User: The target is glycine cleavage system H protein from Hexacorallia: MACIVLRRAAGILPVTLRSAAGNIHKLQAQASRSYSLTRHLLGERKFTKEHEWVSVDNGIATVGVSNYAQEKLGDIVFVQMPEVGDHFDKDTEFGALESVKAASDLFLPLTGKISEINTSLEETPSLVNESPYDNGWIVKMEVENPSELDDLMDEKAYDDFLENIEN

The starting nanobody is: QVQLVESGGGLVQAGGSLRLSCAASGSISNFPIMGWYRQAPGKQREVVATSLSDGGKYYADSVKGRFTISRDNDKNTVDLQMNNLKPEDTADYYCRASQYSPGGRGVAYWGQGTQVTVSS

Here is the predicted structure of the unmutated complex.
Amino acid sequence: MACIVLRRAAGILPVTLRSAAGNIHKLQAQASRSYSLTRHLLGERKFTKEHEWVSVDNGIATVGVSNYAQEKLGDIVFVQMPEVGDHFDKDTEFGALESVKAASDLFLPLTGKISEINTSLEETPSLVNESPYDNGWIVKMEVENPSELDDLMDEKAYDDFLENIEN
Amino acid sequence: QVQLVESGGGLVQAGGSLRLSCAASGSISNFPIMGWYRQAPGKQREVVATSLSDGGKYYADSVKGRFTISRDNDKNTVDLQMNNLKPEDTADYYCRASQYSPGGRGVAYWGQGTQVTVSS
């Protein structure tokens, strides 16, 4: 089973995602809990291979990290967020997550301008762990090029992707 | 804008001790996380120890029991006491700190590094 390496901020060691073969039951239980808590985000979520998710409503995308990513990073204690108004091309670094044992870069799934950052993460970064698909969102952005969504994985494709990196 | 300056590196024989110090140019009392990282030649940078603002600490398995991280909010320093040093501890050691700017933007600061060489 190949481990997924999460990129680290400022060139520190990558986080090697362990094979989840021995953790399948834990992952399934955690995934079920996370999905039931995100009813207002039950719209189509799309995923990157770097484990970011995006959900678009009326040209505004909400971006966070998947339940798989937050489990592999452990308890988040700091979130590096961009400034509102910053512009990024698709797949460029816009921020980072930091736990006591790892820091991982975040890559923006779509090209566009940051319209909002989740200021609750300043006081409560653990929202990324507790509610990755709901209260733990990281940024909102104006979507410049909606066709870029076609390059991303839907939930089934992402589940298949996770199974492949476990095997 | 915070600057971090490491000191205390040098050459030491195996079994010896060194104390690294990271001096910040401003207050560290509200930095959620500060820590020490190291990078050996040809290897990727790795975490050594971290210190949370609430007093929590973390040590990499390879240094646990030998290294101690400490903060001094009055002196604005984060120190790493390294005991029973081994040749595999040879690396450049870097201080890192993460802080929120006004408006919630997060930034991370790195020092320039201090070299530690442990000879057998």

Where do they meet?

Advisor: Mainly on the target's strands around Phe78 and Glu98, the loops carrying Glu83 and Val100, and the helix at Glu122. Numbering runs sequentially along each chain, without an antibody scheme. Every structure and outcome here is computed, and none is measured.

User: The first candidate changes nanobody Gln99 to Phe in CDR3. Gln99 only grazes target Phe78. For predicted binding, is that an upgrade or a downgrade?

Advisor: A downgrade, so the starting design remains the incumbent, the best so far. The candidate has no reliable pose, and the glutamine's faint contact doesn't explain why.

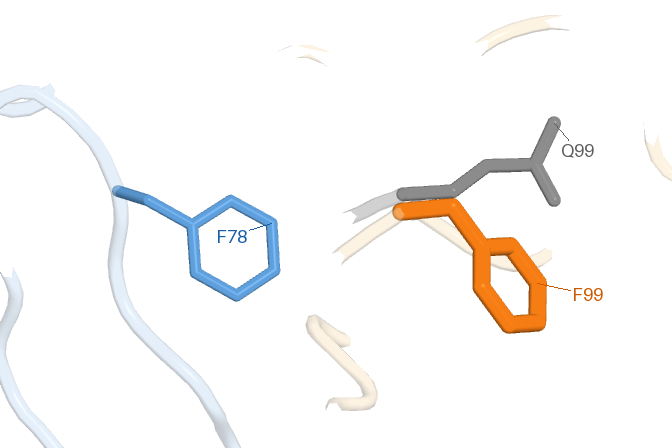
Gln99 to Phe beside target Phe78, with the old side chain gray, the new one orange and the target blue. In every panel, a dashed line is a polar contact in that particular model; the description keeps to bonds found in a majority of the models.

User: In CDR1, Pro32 rests on target Phe78. Does Pro32 to Val weaken predicted binding?

Advisor: No, it strengthens it, and this becomes the incumbent. Val32 rests on the same ring. Nanobody Tyr37 gains target Ala103 and nanobody Arg105 gains target Met81, while nanobody Ile33 and Tyr100 give up some contacts. Valine may keep the hydrophobic fit while letting the loop settle more freely.

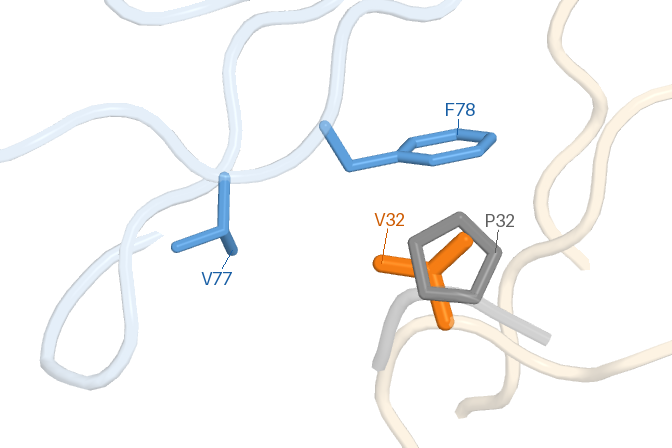
Pro32 to Val, with target Val77 and Phe78.

User: Next come Gln99 to Phe, Arg105 to Lys and Val107 to Tyr, all in CDR3. Arg105 lies along target Met81 and Pro82 and forms a salt bridge with target Glu83. The others skim target Phe78, and Val107 also target Gln80. Has predicted binding improved on the incumbent?

Advisor: Yes, it has, and all three carry forward. Lys105 keeps the salt bridge, Phe99 and Tyr107 remain peripheral, and nanobody Tyr100 regains a hydrogen bond to target Val79's backbone. No single mutation can take the credit, though Phe99 is evidently tolerated in this setting.

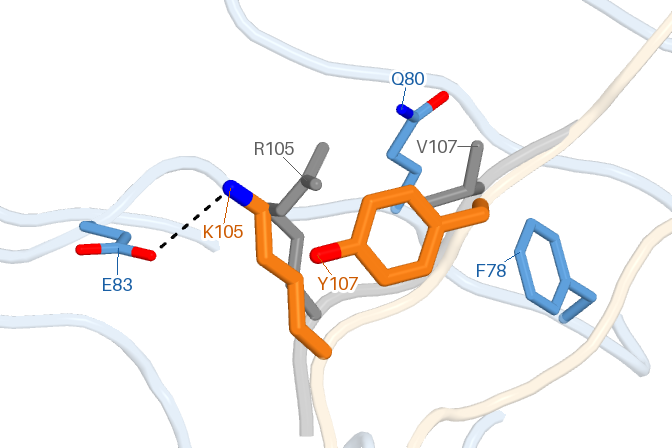
Arg105 to Lys and Val107 to Tyr, old binder overlaid on the new pose, with target Phe78, Gln80 and Glu83.

User: What about Tyr58 to Ile with Ser98 to Arg? Tyr58, in CDR2, covers target Val100 and Lys101. Ser98, in CDR3, touches target Phe78 and hydrogen-bonds to target Glu98. Upgrade or downgrade?

Advisor: A large predicted downgrade, with no dependable pose. Arginine's charge suits a glutamate, but it may not fit where serine does. Losing the broad tyrosine ring could also matter.

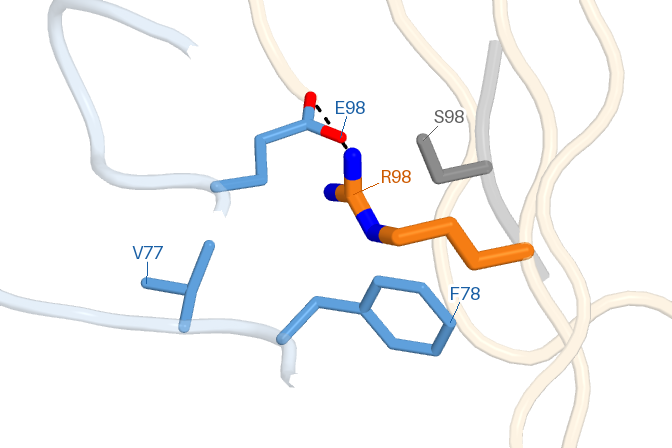
Ser98 to Arg, with target Val77, Phe78 and Glu98.

User: Take Thr50 to Asp, Tyr100 to Phe and Ala108 to Phe. Thr50, in CDR2, touches target Val100 and hydrogen-bonds to its backbone. Tyr100 leans on target Phe78 and bonds to target Val79's backbone, while Ala108 brushes target Phe78 and Gln80. Do they weaken predicted binding?

Advisor: Yes, severely, and the pose becomes uncertain. Phe100 lacks tyrosine's hydrogen-bonding hydroxyl, and Asp50 would put a charge beside a hydrophobic valine, but the effects can't be separated.

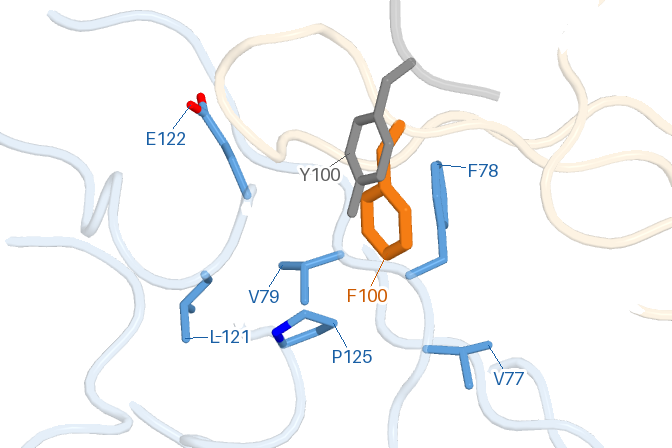
Tyr100 to Phe, overlaid on the earlier pose, with target Phe78, Val79, Leu121 and Glu122.

User: Now Ile33 to Trp, Arg96 to Ile and Ser98 to Leu. Ile33, in CDR1, contacts target Glu98 and Val100. Arg96, in CDR3, touches target Ala103 and pairs with target Glu98, which Ser98 also bonds. Is predicted binding improved?

Advisor: No, it declines sharply, with no convincing pose. Surrounding that glutamate with hydrophobic groups probably leaves its charge without partners.

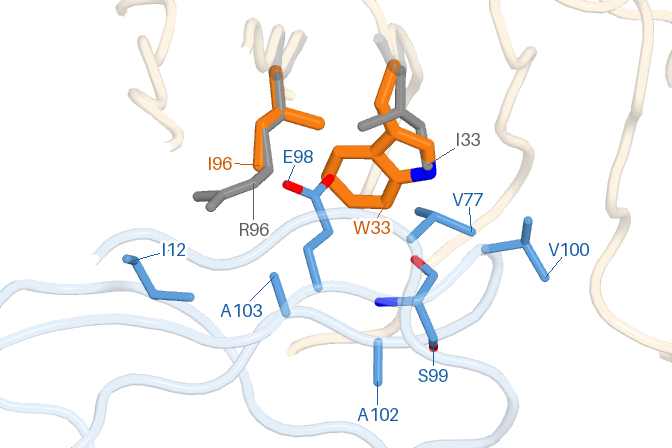
Ile33 to Trp and Arg96 to Ile, overlaid on the earlier pose, with target Glu98, Val100 and Ala103.

User: Another candidate pairs Asn30 to Ser with Ile33 to Leu. Asn30 has no stable target contact, and Ile33 sits against target Glu98 and Val100. Upgrade or downgrade?

Advisor: A predicted downgrade. Ser30 stays uninvolved, and Leu33 keeps target Glu98 but loses target Val100. Leucine branches farther from the backbone, which may spoil the fit.

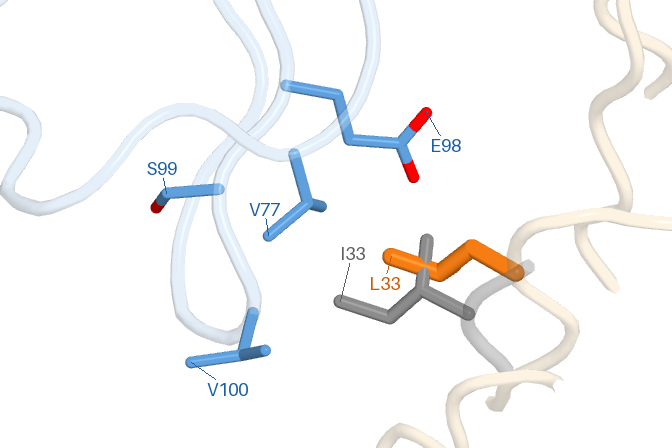
Ile33 to Leu, with target Val77, Glu98 and Val100.

User: In CDR2, Leu52 nestles against target Val77 and Val100, and Tyr58 against target Val100 and Lys101. Does Leu52 to Tyr with Tyr58 to Arg weaken predicted binding?

Advisor: Yes, greatly, and no trustworthy pose emerges. Tyr52 may crowd the valines, while Arg58 would bring positive charge toward the target's lysine.

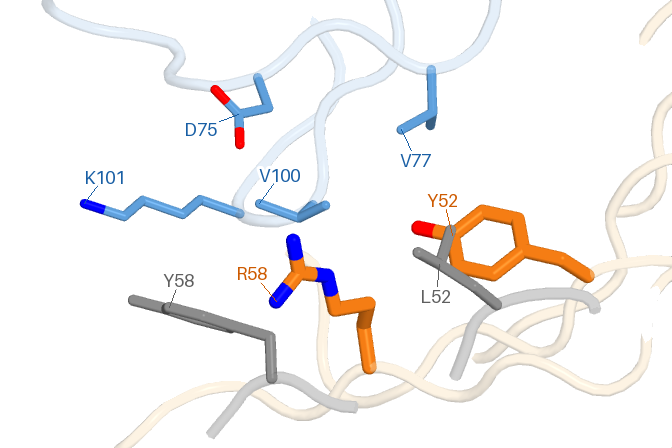
Leu52 to Tyr and Tyr58 to Arg, with target Val77, Val100 and Lys101.

User: Lys105 forms a salt bridge with target Glu83. Does Lys105 to Tyr improve predicted binding?

Advisor: No, it declines. Tyr105 spreads over target Pro82, Glu83 and Ile117, and nanobody Tyr107 gains a hydrogen bond to that glutamate. The extra contact apparently doesn't make up for the lost charge.

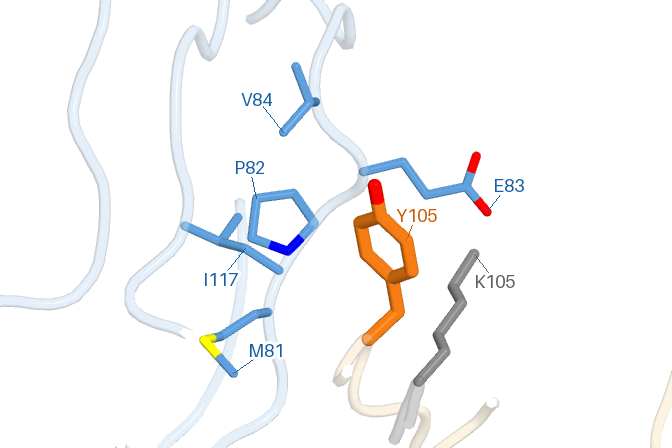
Lys105 to Tyr, with target Pro82, Glu83 and Ile117.

User: Consider Tyr58 to Trp, Ser98 to Trp and Phe99 to Ile. Tyr58 covers target Val100 and Lys101, Ser98 meets target Phe78 and Glu98, and Phe99 grazes target Phe78. Upgrade or downgrade?

Advisor: A steep predicted downgrade, without a credible pose. Tryptophan in place of the small serine is a plausible cause, though the other mutations may contribute.

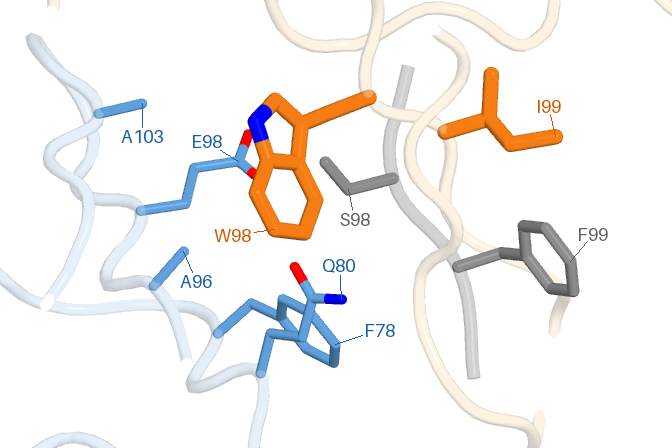
Ser98 to Trp and Phe99 to Ile, with target Phe78, Gln80 and Glu98.

User: Does Ile33 to Phe alone weaken predicted binding? The isoleucine contacts target Glu98 and Val100.

Advisor: Yes, drastically, leaving no reliable pose. Phenylalanine is hydrophobic too, so shape seems decisive, which would also fit the candidates carrying tryptophan or leucine here.

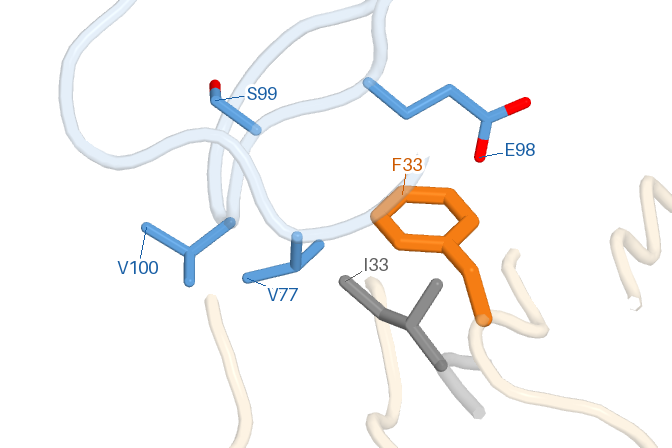
Ile33 to Phe, with target Val77, Glu98 and Val100.

User: Then Arg96 to Lys, Ser98 to Pro and Phe99 to Ile. Arg96 and Ser98 both hold target Glu98, and Phe99 skims target Phe78. Has predicted binding improved?

Advisor: No, it falls a long way, and the pose is unresolved. Lysine keeps the charge, but proline removes the hydroxyl and constrains the backbone, so this says little about lysine alone.

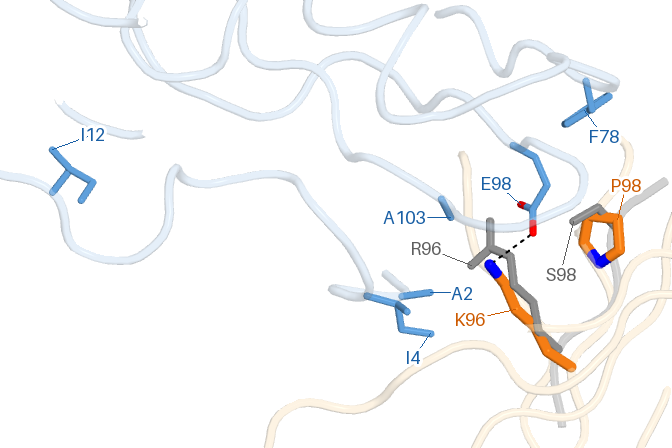
Arg96 to Lys and Ser98 to Pro, with target Phe78, Glu98 and Ala103.

User: How about Ile33 to Leu with Ser101 to Asp? Ile33 touches target Glu98 and Val100, while Ser101, in CDR3, has no lasting contact. Upgrade or downgrade?

Advisor: A predicted downgrade. Asp101 finds no partner, and Leu33 again loses target Val100. The same loss alongside a different mutation points toward the leucine.

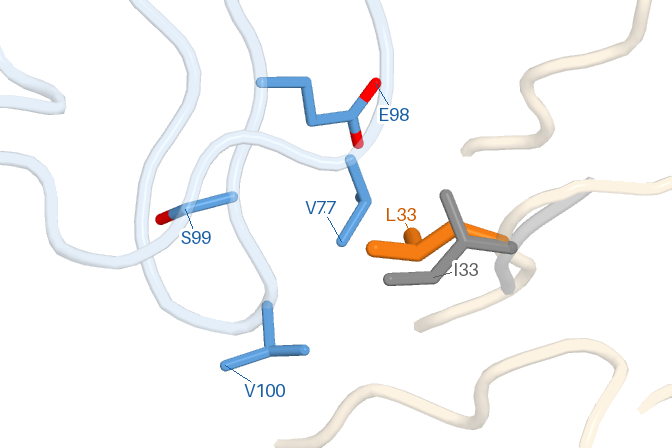
Ile33 to Leu, with target Glu98, Ser99 and Val100.

User: Ser98 touches target Phe78 and hydrogen-bonds to target Glu98. Does Ser98 to Met, by itself, weaken predicted binding?

Advisor: Yes, heavily, with no dependable pose. This isolates the position and suggests that it needs a small hydrogen-bond donor, consistent with every other replacement there.

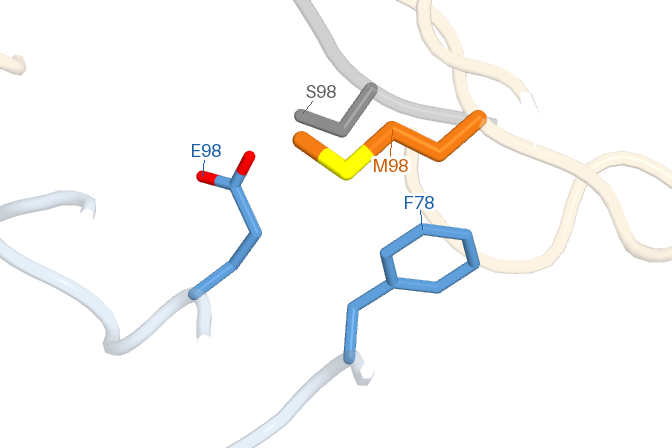
Ser98 to Met, with target Phe78 and Glu98.

User: In CDR2, take Thr50 to Gly and Lys57 to Thr. Thr50 touches target Val100 and bonds to its backbone, and Lys57 has no steady contact. Is predicted binding improved?

Advisor: Yes, and this becomes the incumbent. Neither new residue holds the target, but the pose shifts. Nanobody Val32 and Ile33 settle on target Phe78, and framework Tyr37 hydrogen-bonds to target Glu98. Ile33 leaves target Glu98 and Val100, and nanobody Leu52 leaves target Val77. Glycine may make room for this, though neither mutation is tested alone.

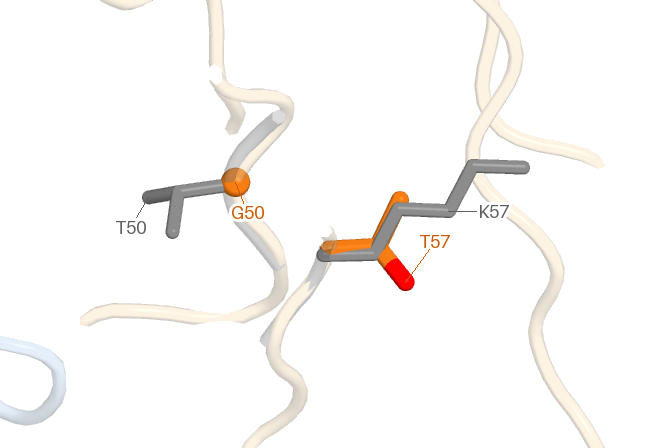
Thr50 to Gly and Lys57 to Thr, old binder overlaid on the new pose, with no target residue near enough to draw.

User: Next are Arg96 to Ser, Tyr100 to Trp and Gly103 to Pro. Arg96 pairs with target Glu98. Tyr100 contacts target Phe78, Val79 and Glu122, bonding to the valine's backbone. Gly103 brushes target Ile117 and Thr119. Upgrade or downgrade?

Advisor: A large predicted downgrade. Ser96 loses contact and Pro103 stays marginal. Trp100 reaches target Phe78, Met81, Leu121 and Glu122 but lacks the hydrogen bond. The pose shifts, and nanobody Gly106 loses its backbone bond to target Met81. The missing polar links probably outweigh the larger ring.

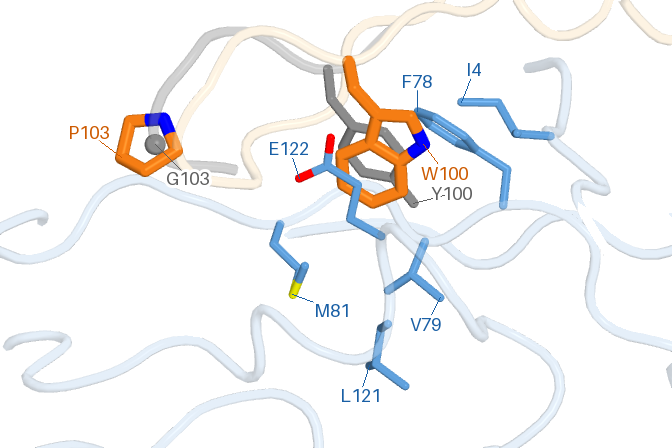
Tyr100 to Trp and Gly103 to Pro, with target Phe78, Val79, Met81 and Leu121.

User: Take Val32 to Pro, Tyr100 to Arg and Gly104 to Glu. Val32 and Tyr100 rest on target Phe78, Tyr100 also bonds to target Val79, and Gly104 grazes target Met81, Ile117 and Glu122. Do they weaken predicted binding?

Advisor: Yes, greatly. Pro32 still meets target Phe78, but Arg100 merely brushes the surface and Glu104 makes no stable contact. The pose moves, separating nanobody Tyr37 from target Glu98. Losing the aromatic anchor is a likely contributor.

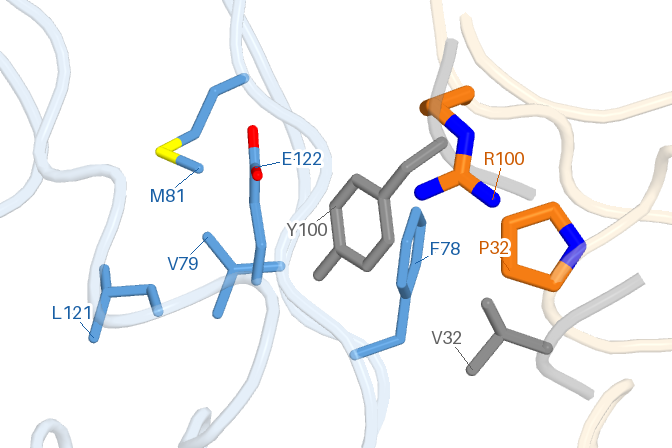
Tyr100 to Arg and Val32 to Pro, with target Phe78, Val79 and Met81.

User: Which design is best overall?

Advisor: The incumbent carrying Val32, Gly50, Thr57, Phe99, Lys105 and Tyr107. It has a confident modelled interface and is predicted to bind far better than the start: QVQLVESGGGLVQAGGSLRLSCAASGSISNFVIMGWYRQAPGKQREVVAGSLSDGGTYYADSVKGRFTISRDNDKNTVDLQMNNLKPEDTADYYCRASFYSPGGKGYAYWGQGTQVTVSS

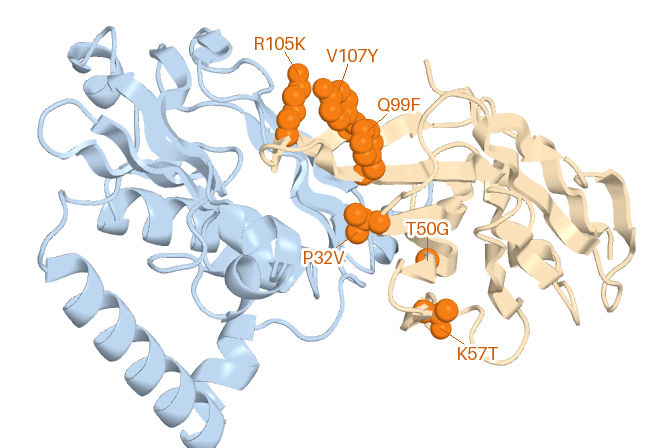
The final complex, with the target pale blue, the nanobody pale orange and the changed side chains as orange spheres.

User: What does this target want from a binder?

Advisor: The predictions favor compact hydrophobic side chains, nanobody Val32 and Ile33, on target Phe78. Nanobody Tyr100 adds a ring there and bonds to target Val79's backbone. Target Glu98 wants polar partners: the nanobody's positive Arg96, small Ser98 and framework Tyr37.

At the edges, nanobody Tyr58 covers target Val77 and Val100, while nanobody Val47 and Gly106 make backbone bonds to target Lys101 and Met81, respectively. Lysine is preferred to tyrosine at nanobody position 105, although its salt bridge is absent from the final pose. Position 50 can do without a side chain, at least alongside Thr57.

The clearest things to avoid are an aromatic ring at nanobody position 33 and bulk at 98. Replacing nanobody Tyr58, Arg96 or Tyr100 also looks unfavorable, though those changes only appear in combinations.